The starting design is a 71-residue minibinder that lays its first helix and third strand against RsfB, the anti-sigma-F factor antagonist of Mycobacterium tuberculosis. All structures and binding effects here are predicted; none is measured.

Target sequence: MSAPDSITVTVADHNGVAVLSIGGEIDLITAAALEEAIGEVVADNPTALVIDLSAVEFLGSVGLKILAATSEKIGQSVKFGVVARGSVTRRPIHLMGLDKTFRLFSTLHDALTGVRGGRIDR

Starting design: SNEPKKQIFKIIEGDKSVTFVAENFSLEDQLYTLMDKGVDFNFESIEEGEIVLRVLSLKTGKISKLIIKQL

The predicted pose of the binder on its target:
């Protein structure tokens, strides 16, 4: 029997980069928890945000909508990247053309390098 | 290729199904149209030449399956 839908959200700081690590399923039932977590992190006005979907087992259209809205909300003052690989997360993101909207990385390491790279304050 | 691609759309809701053929269909545009209308969809499979979506109407709560095949 399938388990109830569930989501895990953890927040970590990686040298000034806020990292939200998401596990489980992103769907209509879990979307509010994801939105709340993103909102709390964004409200702290981080220099960069990475949403790591590596442990996500299901990504519904509501999740894709949340990712797009996050990119729009934080604007260009906050570096934003998404970690996604495999058919559950990366392919839906690519099919929706969202890789043109925000930076898409295959690993957390690459995302941390990418969102911190080149930002040198004089 | 510049040739128009034909796609078969099969919509299954309960015991009913409807099939039609379309040309010059943009999957990306259609998925954004669904997203803009508040329709929840989930990718059940993404294969070369075939995409299967589970679609939930937020207004009615009805679930359908949309199968898109490249002819």
């Amino acid at each position: 029997m399938s388990a109830p839908d569930s989501i895990t959200v953890t927040v970590a700081d990686h040298n000034g980069v806020a990292v939200l690590s998401i596990g489980g399923e992103i769907d209509l039932i879990t979307a509010a928890a994801l939105e709340e977590a993103i909102g709390e992190v964004v409200a702290d006005n981080p220099t960069a945000l990475v949403i790591d979907l590596s442990a996500v087992e299901f990504l519904g259209s509501v999740g894709l909508k949340i990712l797009a809205a996050t990119s729009e909300k934080i604007g260009q003052s906050v570096k934003f990247g998404v970690v996604a690989r495999g058919s559950v997360t990366r392919r839906p993101i690519h099919l929706m053309g969202l890789d043109k909207t925000f930076r898409l990385f295959s690993t957390l390491h690459d995302a941390l390098t990418g969102v911190r790279g080149g930002r040198i304050d004089r | 290729s510049n040739e128009p691609k034909k796609q078969i759309f099969k919509i299954i809701e309960g015991d009913k199904s409807v099939t039609f053929v379309a040309e010059n269909f943009s999957l990306e545009d259609q998925l954004y149209t669904l997203m803009d209308k508040g329709v929840d969809f989930n990718f059940e499979s993404i294969e070369e030449g075939e995409i299967v979506l589970r679609v939930l109407s937020l207004k009615t709560g009805k679930i359908s399956k949309l199968i898109i095949k490249q002819l």

From the binder's helix, Glu28, Leu31, Tyr32 and Met35 gather around target Met96. On its strand, Phe41 makes backbone hydrogen bonds with target Ser61, Asn42 touches target Phe58, and Phe43 and Ile46 cover target Pro92 and Leu95. Each step is compared with the parent, the best design so far.

Step 1. When p.Glu28Gln/p.Tyr32Trp is introduced, predicted binding improves. Both helix positions keep their contacts with target Met96, including the hydrogen bond from position 32 to its backbone, and Trp32 also reaches target Ala68 and Leu98. The larger ring plausibly covers more nonpolar surface, though neither substitution is isolated. This variant becomes the parent.

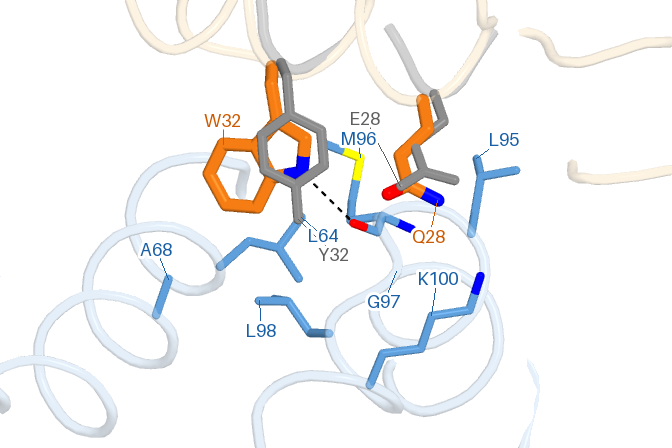
The p.Glu28Gln/p.Tyr32Trp sites near target Ala68, Met96 and Leu98, with old side chains gray, new ones orange and target residues blue. The close-ups each come from a single predicted structure, whose polar contacts are dashed; the text goes by what most predictions agree on, which may be fewer bonds.

Step 2. Substitution p.Leu27Ile; predicted standing against the parent: about level. Leu27, on the binder's helix, only grazes target Leu95, and isoleucine makes no lasting contact, suggesting a peripheral position. Contacts gained elsewhere bring no net benefit, and the parent stays.

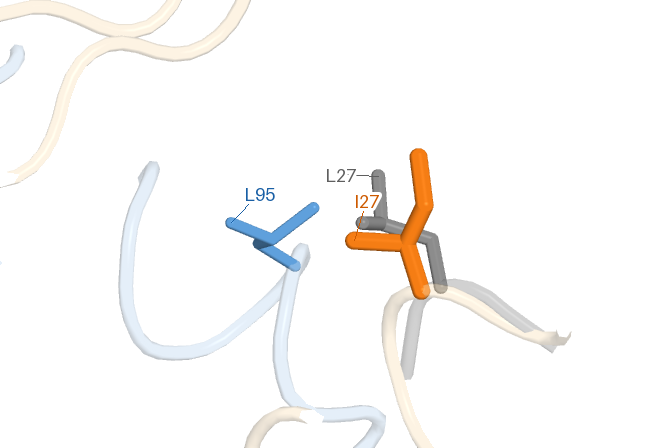
The p.Leu27Ile site with target Leu95.

Step 3. The pair p.Val39Tyr/p.Phe43Ile is expected to leave binding about as tight. Binder loop position 39 gives up a marginal touch on target Ser61. On the strand, Ile43 loses target Met96 but still covers Pro92 and Leu95, which may be enough here. Neither substitution is kept.

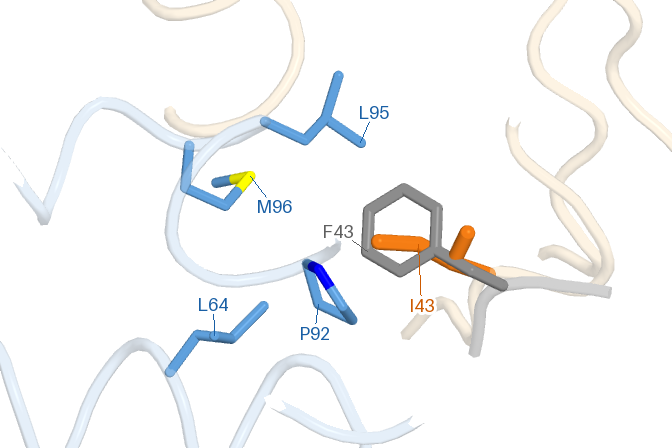
The p.Phe43Ile site with target Pro92, Leu95 and Met96.

Step 4. When p.Asp40Thr/p.Phe43Leu enters the parent, predicted binding is greatly weakened. In the parent, Asp40 touches target Leu28, and Phe43 meets target Pro92, Leu95 and Met96. The variant cannot be placed reliably on the target, so there are no new contacts to explain the loss. It is dropped.

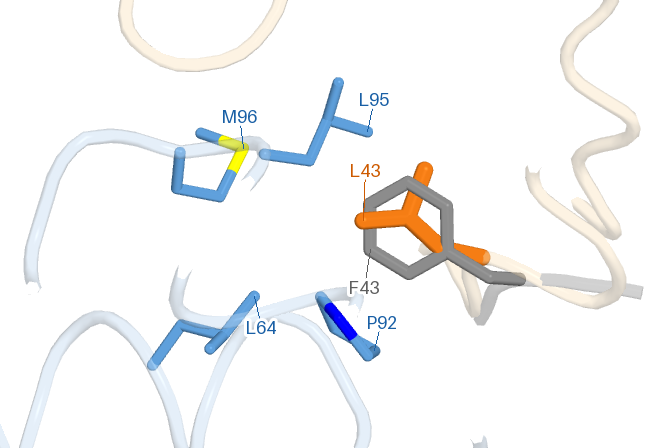
The p.Phe43Leu site with target Leu64, Pro92, Leu95 and Met96.

Step 5. Substitution p.Met35Ile; predicted standing: ahead of the parent. This helix position still rests against target Ser61 and Lys65, although its backbone hydrogen bond to Lys65 goes. A shorter, stiffer side chain may fit with less cost in flexibility, but the contacts alone do not explain the gain. Ile35 is carried forward.

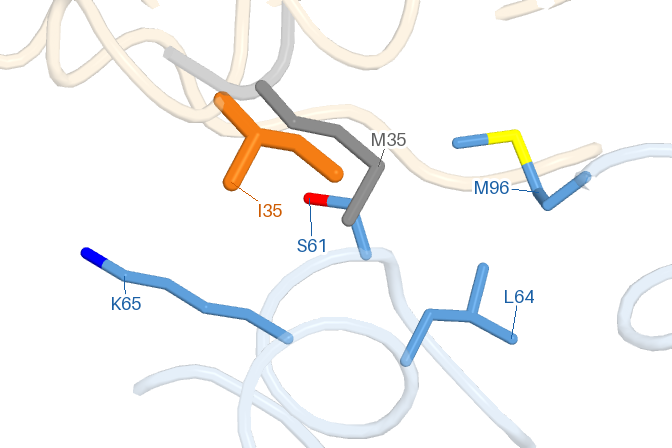
The p.Met35Ile site with target Ser61 and Lys65.

Step 6. The pair p.Leu31Tyr/p.Phe43Leu is expected to make binding much looser. It replaces helix and strand residues that both touch target Met96, and no dependable bound arrangement emerges. Leu43 is shared with step 4, which makes it a suspect, but each time another substitution accompanies it. The parent stands.

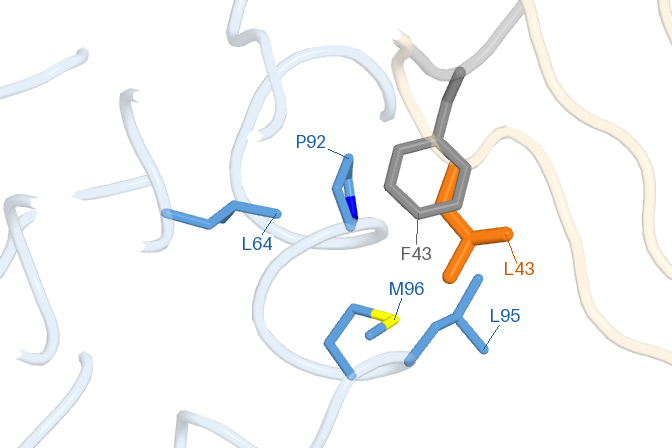
The p.Phe43Leu substitution beside target Pro92, Leu95 and Met96.

Step 7. When p.Ile35Leu/p.Ile46Glu is introduced, modelled binding weakens sharply. Leu35 trades target Lys65 for Met96. Glu46 forms a salt bridge with target Arg91 but loses isoleucine's backbone hydrogen bond to it and the packing across target Arg91, Pro92 and Leu95. A charge pair seems poor compensation for nonpolar cover, though Leu35 may share the cost. Both are discarded.

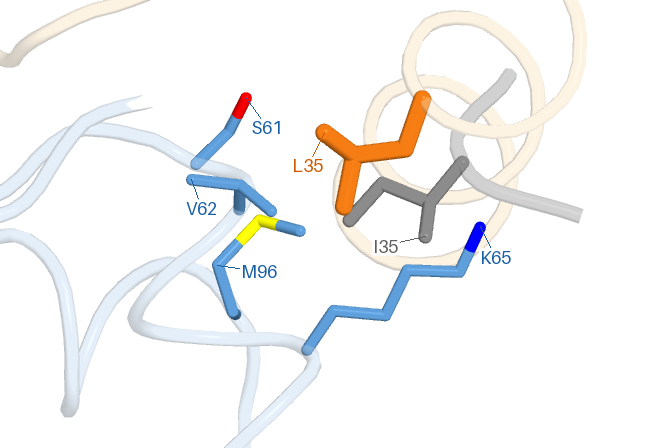
The p.Ile35Leu site with target Ser61, Lys65 and Met96.

Step 8. Substitution set p.Phe43Trp/p.Ile46Trp; predicted standing: behind the parent. Trp43 gains a hydrogen bond to the backbone of target Leu59 and exchanges target Met96 for Leu64, while Trp46 keeps isoleucine's partners. The contacts show no clear cause; two bulky rings on one strand may be hard to accommodate. The parent is retained.

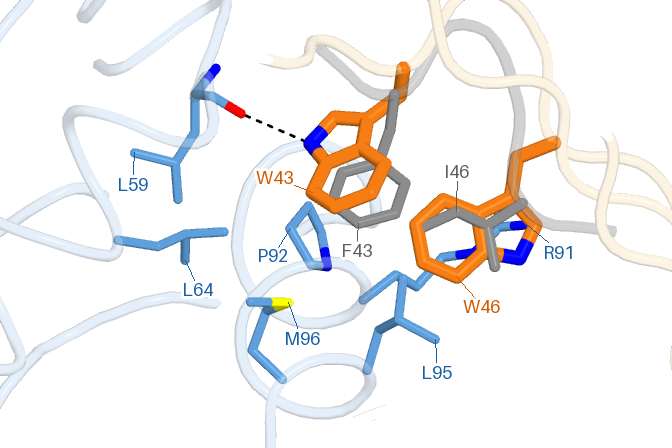
The p.Phe43Trp/p.Ile46Trp sites with target Leu59, Leu64, Arg91, Pro92 and Leu95.

Step 9. With p.Leu31Val/p.Ile51Met, the binder is expected to hold far less tightly. The parent's Leu31 touches target Met96, and its Ile51, on the fourth strand, touches target Leu95. The variant's placement is too uncertain to read contacts from. Both replacements are hydrophobic, so shape may matter at one or both sites. Neither is adopted.

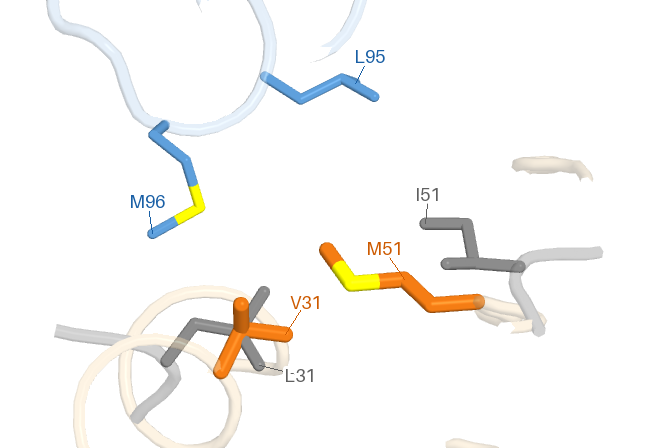
The p.Leu31Val/p.Ile51Met sites with target Leu95 and Met96.

Step 10. When p.Ile46Tyr is introduced, predicted binding is essentially unchanged. Tyr46 loses the backbone hydrogen bond to target Arg91 but still lies across Arg91, Pro92 and Leu95, and extends to target Ser87. Its ring apparently stands in for isoleucine's nonpolar surface. The parent keeps Ile46.

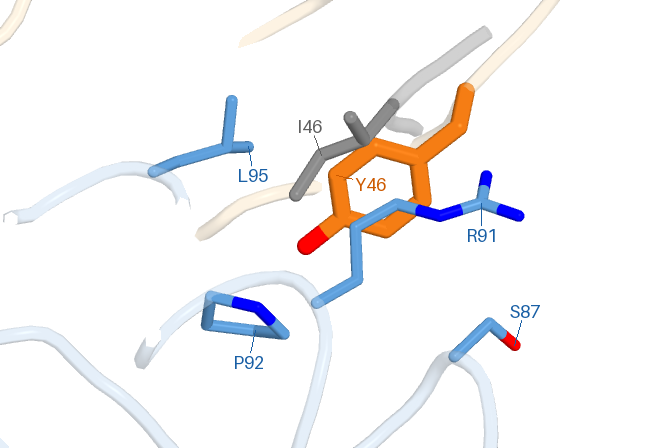
The p.Ile46Tyr site with target Ser87, Arg91, Pro92 and Leu95.

Step 11. Substitution set p.Phe41Asn/p.Ile46Glu; predicted standing: far behind the parent. Two hydrophobic strand residues turn polar, and no reliable complex results. Asparagine could in principle keep the backbone bonds to target Ser61, but lacks the ring that meets target Met96. Glu46 also features in step 7, so blame cannot be assigned to Asn41 alone. The pair is set aside.

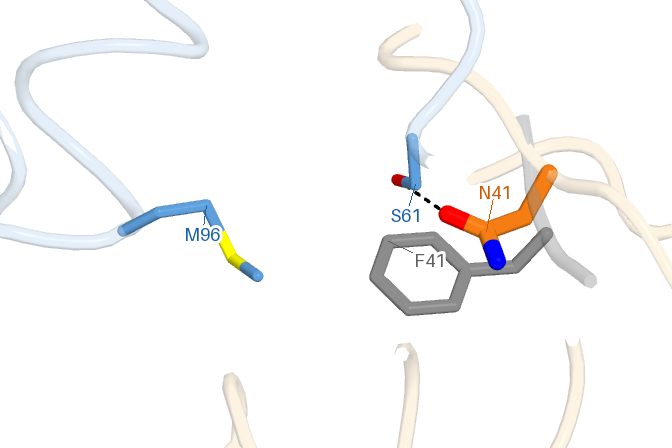
The p.Phe41Asn site with target Ser61 and Met96.

Step 12. On its own, p.Ile46Gln is expected to loosen binding greatly. Gln46 keeps the backbone hydrogen bond to target Arg91 and adds one from its side chain; it still touches target Leu95 but leaves Pro92. Taken with Tyr46, this suggests that nonpolar bulk matters more here than hydrogen bonding. Ile46 stays.

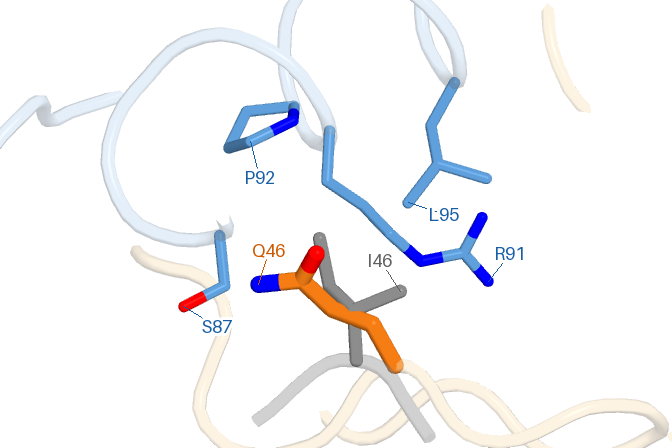
The p.Ile46Gln site with target Arg91, Pro92 and Leu95.

Step 13. When p.Asp40Val/p.Asn42Ser goes into the parent, computed binding improves. In the binder's loop, Asp40 touches target Leu28 and hydrogen-bonds to target Ser61, whereas Val40 settles against target Val62. Ser42 keeps the strand's contact with target Phe58. Exchanging a charge for a hydrophobic contact may help, but the two effects cannot be separated. Both are carried forward.

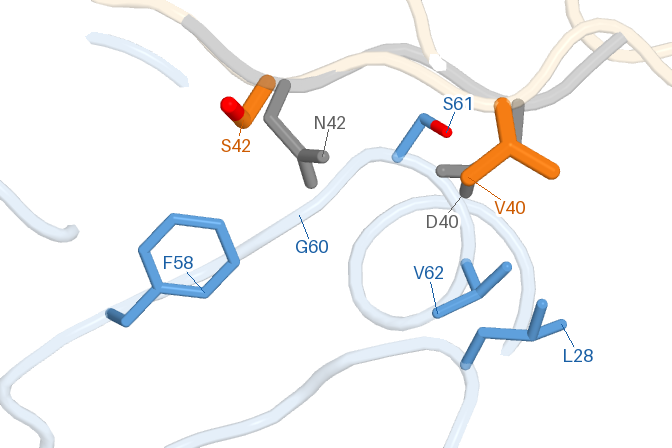
The p.Asp40Val/p.Asn42Ser sites with target Leu28, Phe58, Ser61 and Val62.

Step 14. Substitution p.Ile51Val; predicted standing: slightly ahead of the parent. The shorter side chain now only brushes target Leu95. Elsewhere, binder Gln28 gains a hydrogen bond to the backbone of target Met96, while binder Phe43 loses touch with that residue. These shifts do not clearly explain the small gain. Val51 joins the parent.

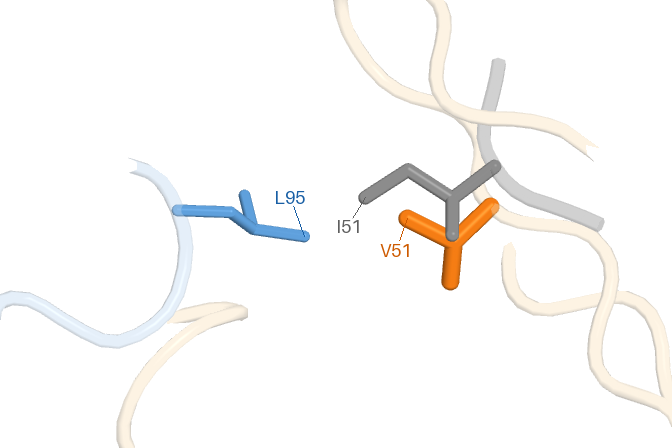
The p.Ile51Val site with target Leu95.

Step 15. With p.Lys69Arg, the binder is expected to hold about as tightly. This fifth-strand position keeps its positive charge and makes no persistent target contact with either side chain, consistent with a neutral result. Lys69 remains.

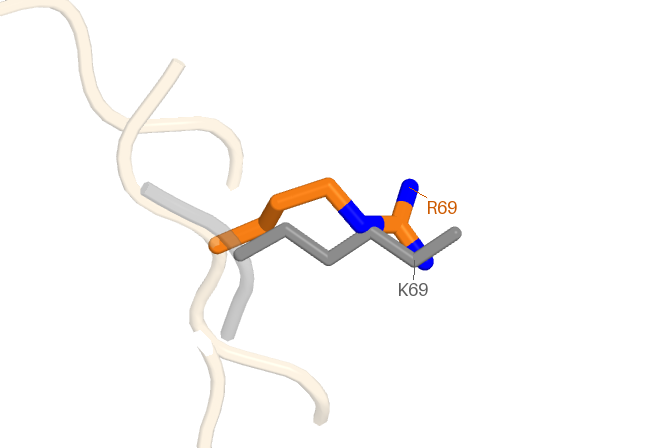
The p.Lys69Arg site, with no target residue close enough to draw.

Step 16. When p.Gln28Tyr/p.Ile46Gly is introduced, predicted binding falls steeply. Tyr28 lies against target Met96 and Gly97 but loses glutamine's hydrogen bond. Gly46, having no side chain, gives up all steady contact with target Arg91, Pro92 and Leu95. That loss fits the other results at position 46, although Tyr28 may contribute. The parent is unchanged.

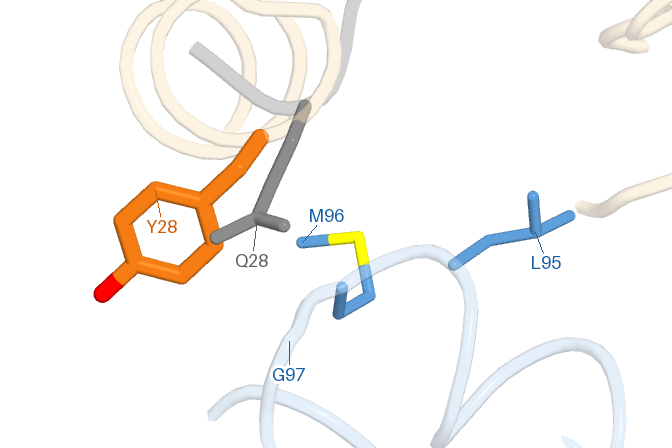
The p.Gln28Tyr site with target Leu95, Met96 and Gly97.

The best design overall comes from step 14 and carries p.Glu28Gln/p.Tyr32Trp/p.Met35Ile/p.Asp40Val/p.Asn42Ser/p.Ile51Val. It is predicted to bind far better than the start, with a confidently modelled interface.

Final design: SNEPKKQIFKIIEGDKSVTFVAENFSLQDQLWTLIDKGVVFSFESIEEGEVVLRVLSLKTGKISKLIIKQL

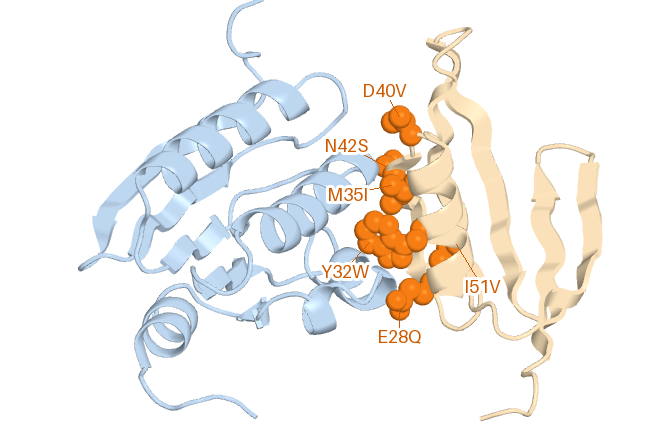
The final complex, with the target pale blue, the binder pale orange and side chains that differ from the start as orange spheres.

The predictions favor a binder that covers target Pro92, Leu95 and Met96 with nonpolar side chains while the backbone of binder Phe41 hydrogen-bonds to target Ser61. On the binder's helix, they favor Gln28 and Trp32 together, both bonding to the backbone of target Met96, with Leu31 packed alongside and isoleucine over methionine at 35. Small, uncharged Val40 and Ser42 are favored as a pair, and valine has a slight edge at 51.

On the binder's third strand, position 43 suits phenylalanine, with isoleucine tolerated in the one pairing tried, and position 46 calls for a substantial nonpolar surface such as isoleucine or tyrosine. The clearest thing to avoid is glutamine at 46, despite its extra hydrogen bond to target Arg91. Combinations containing binder Glu46, Gly46, Leu43, Asn41, paired tryptophans at 43 and 46, or a replacement for Leu31 are also disfavored, though their individual costs remain unresolved.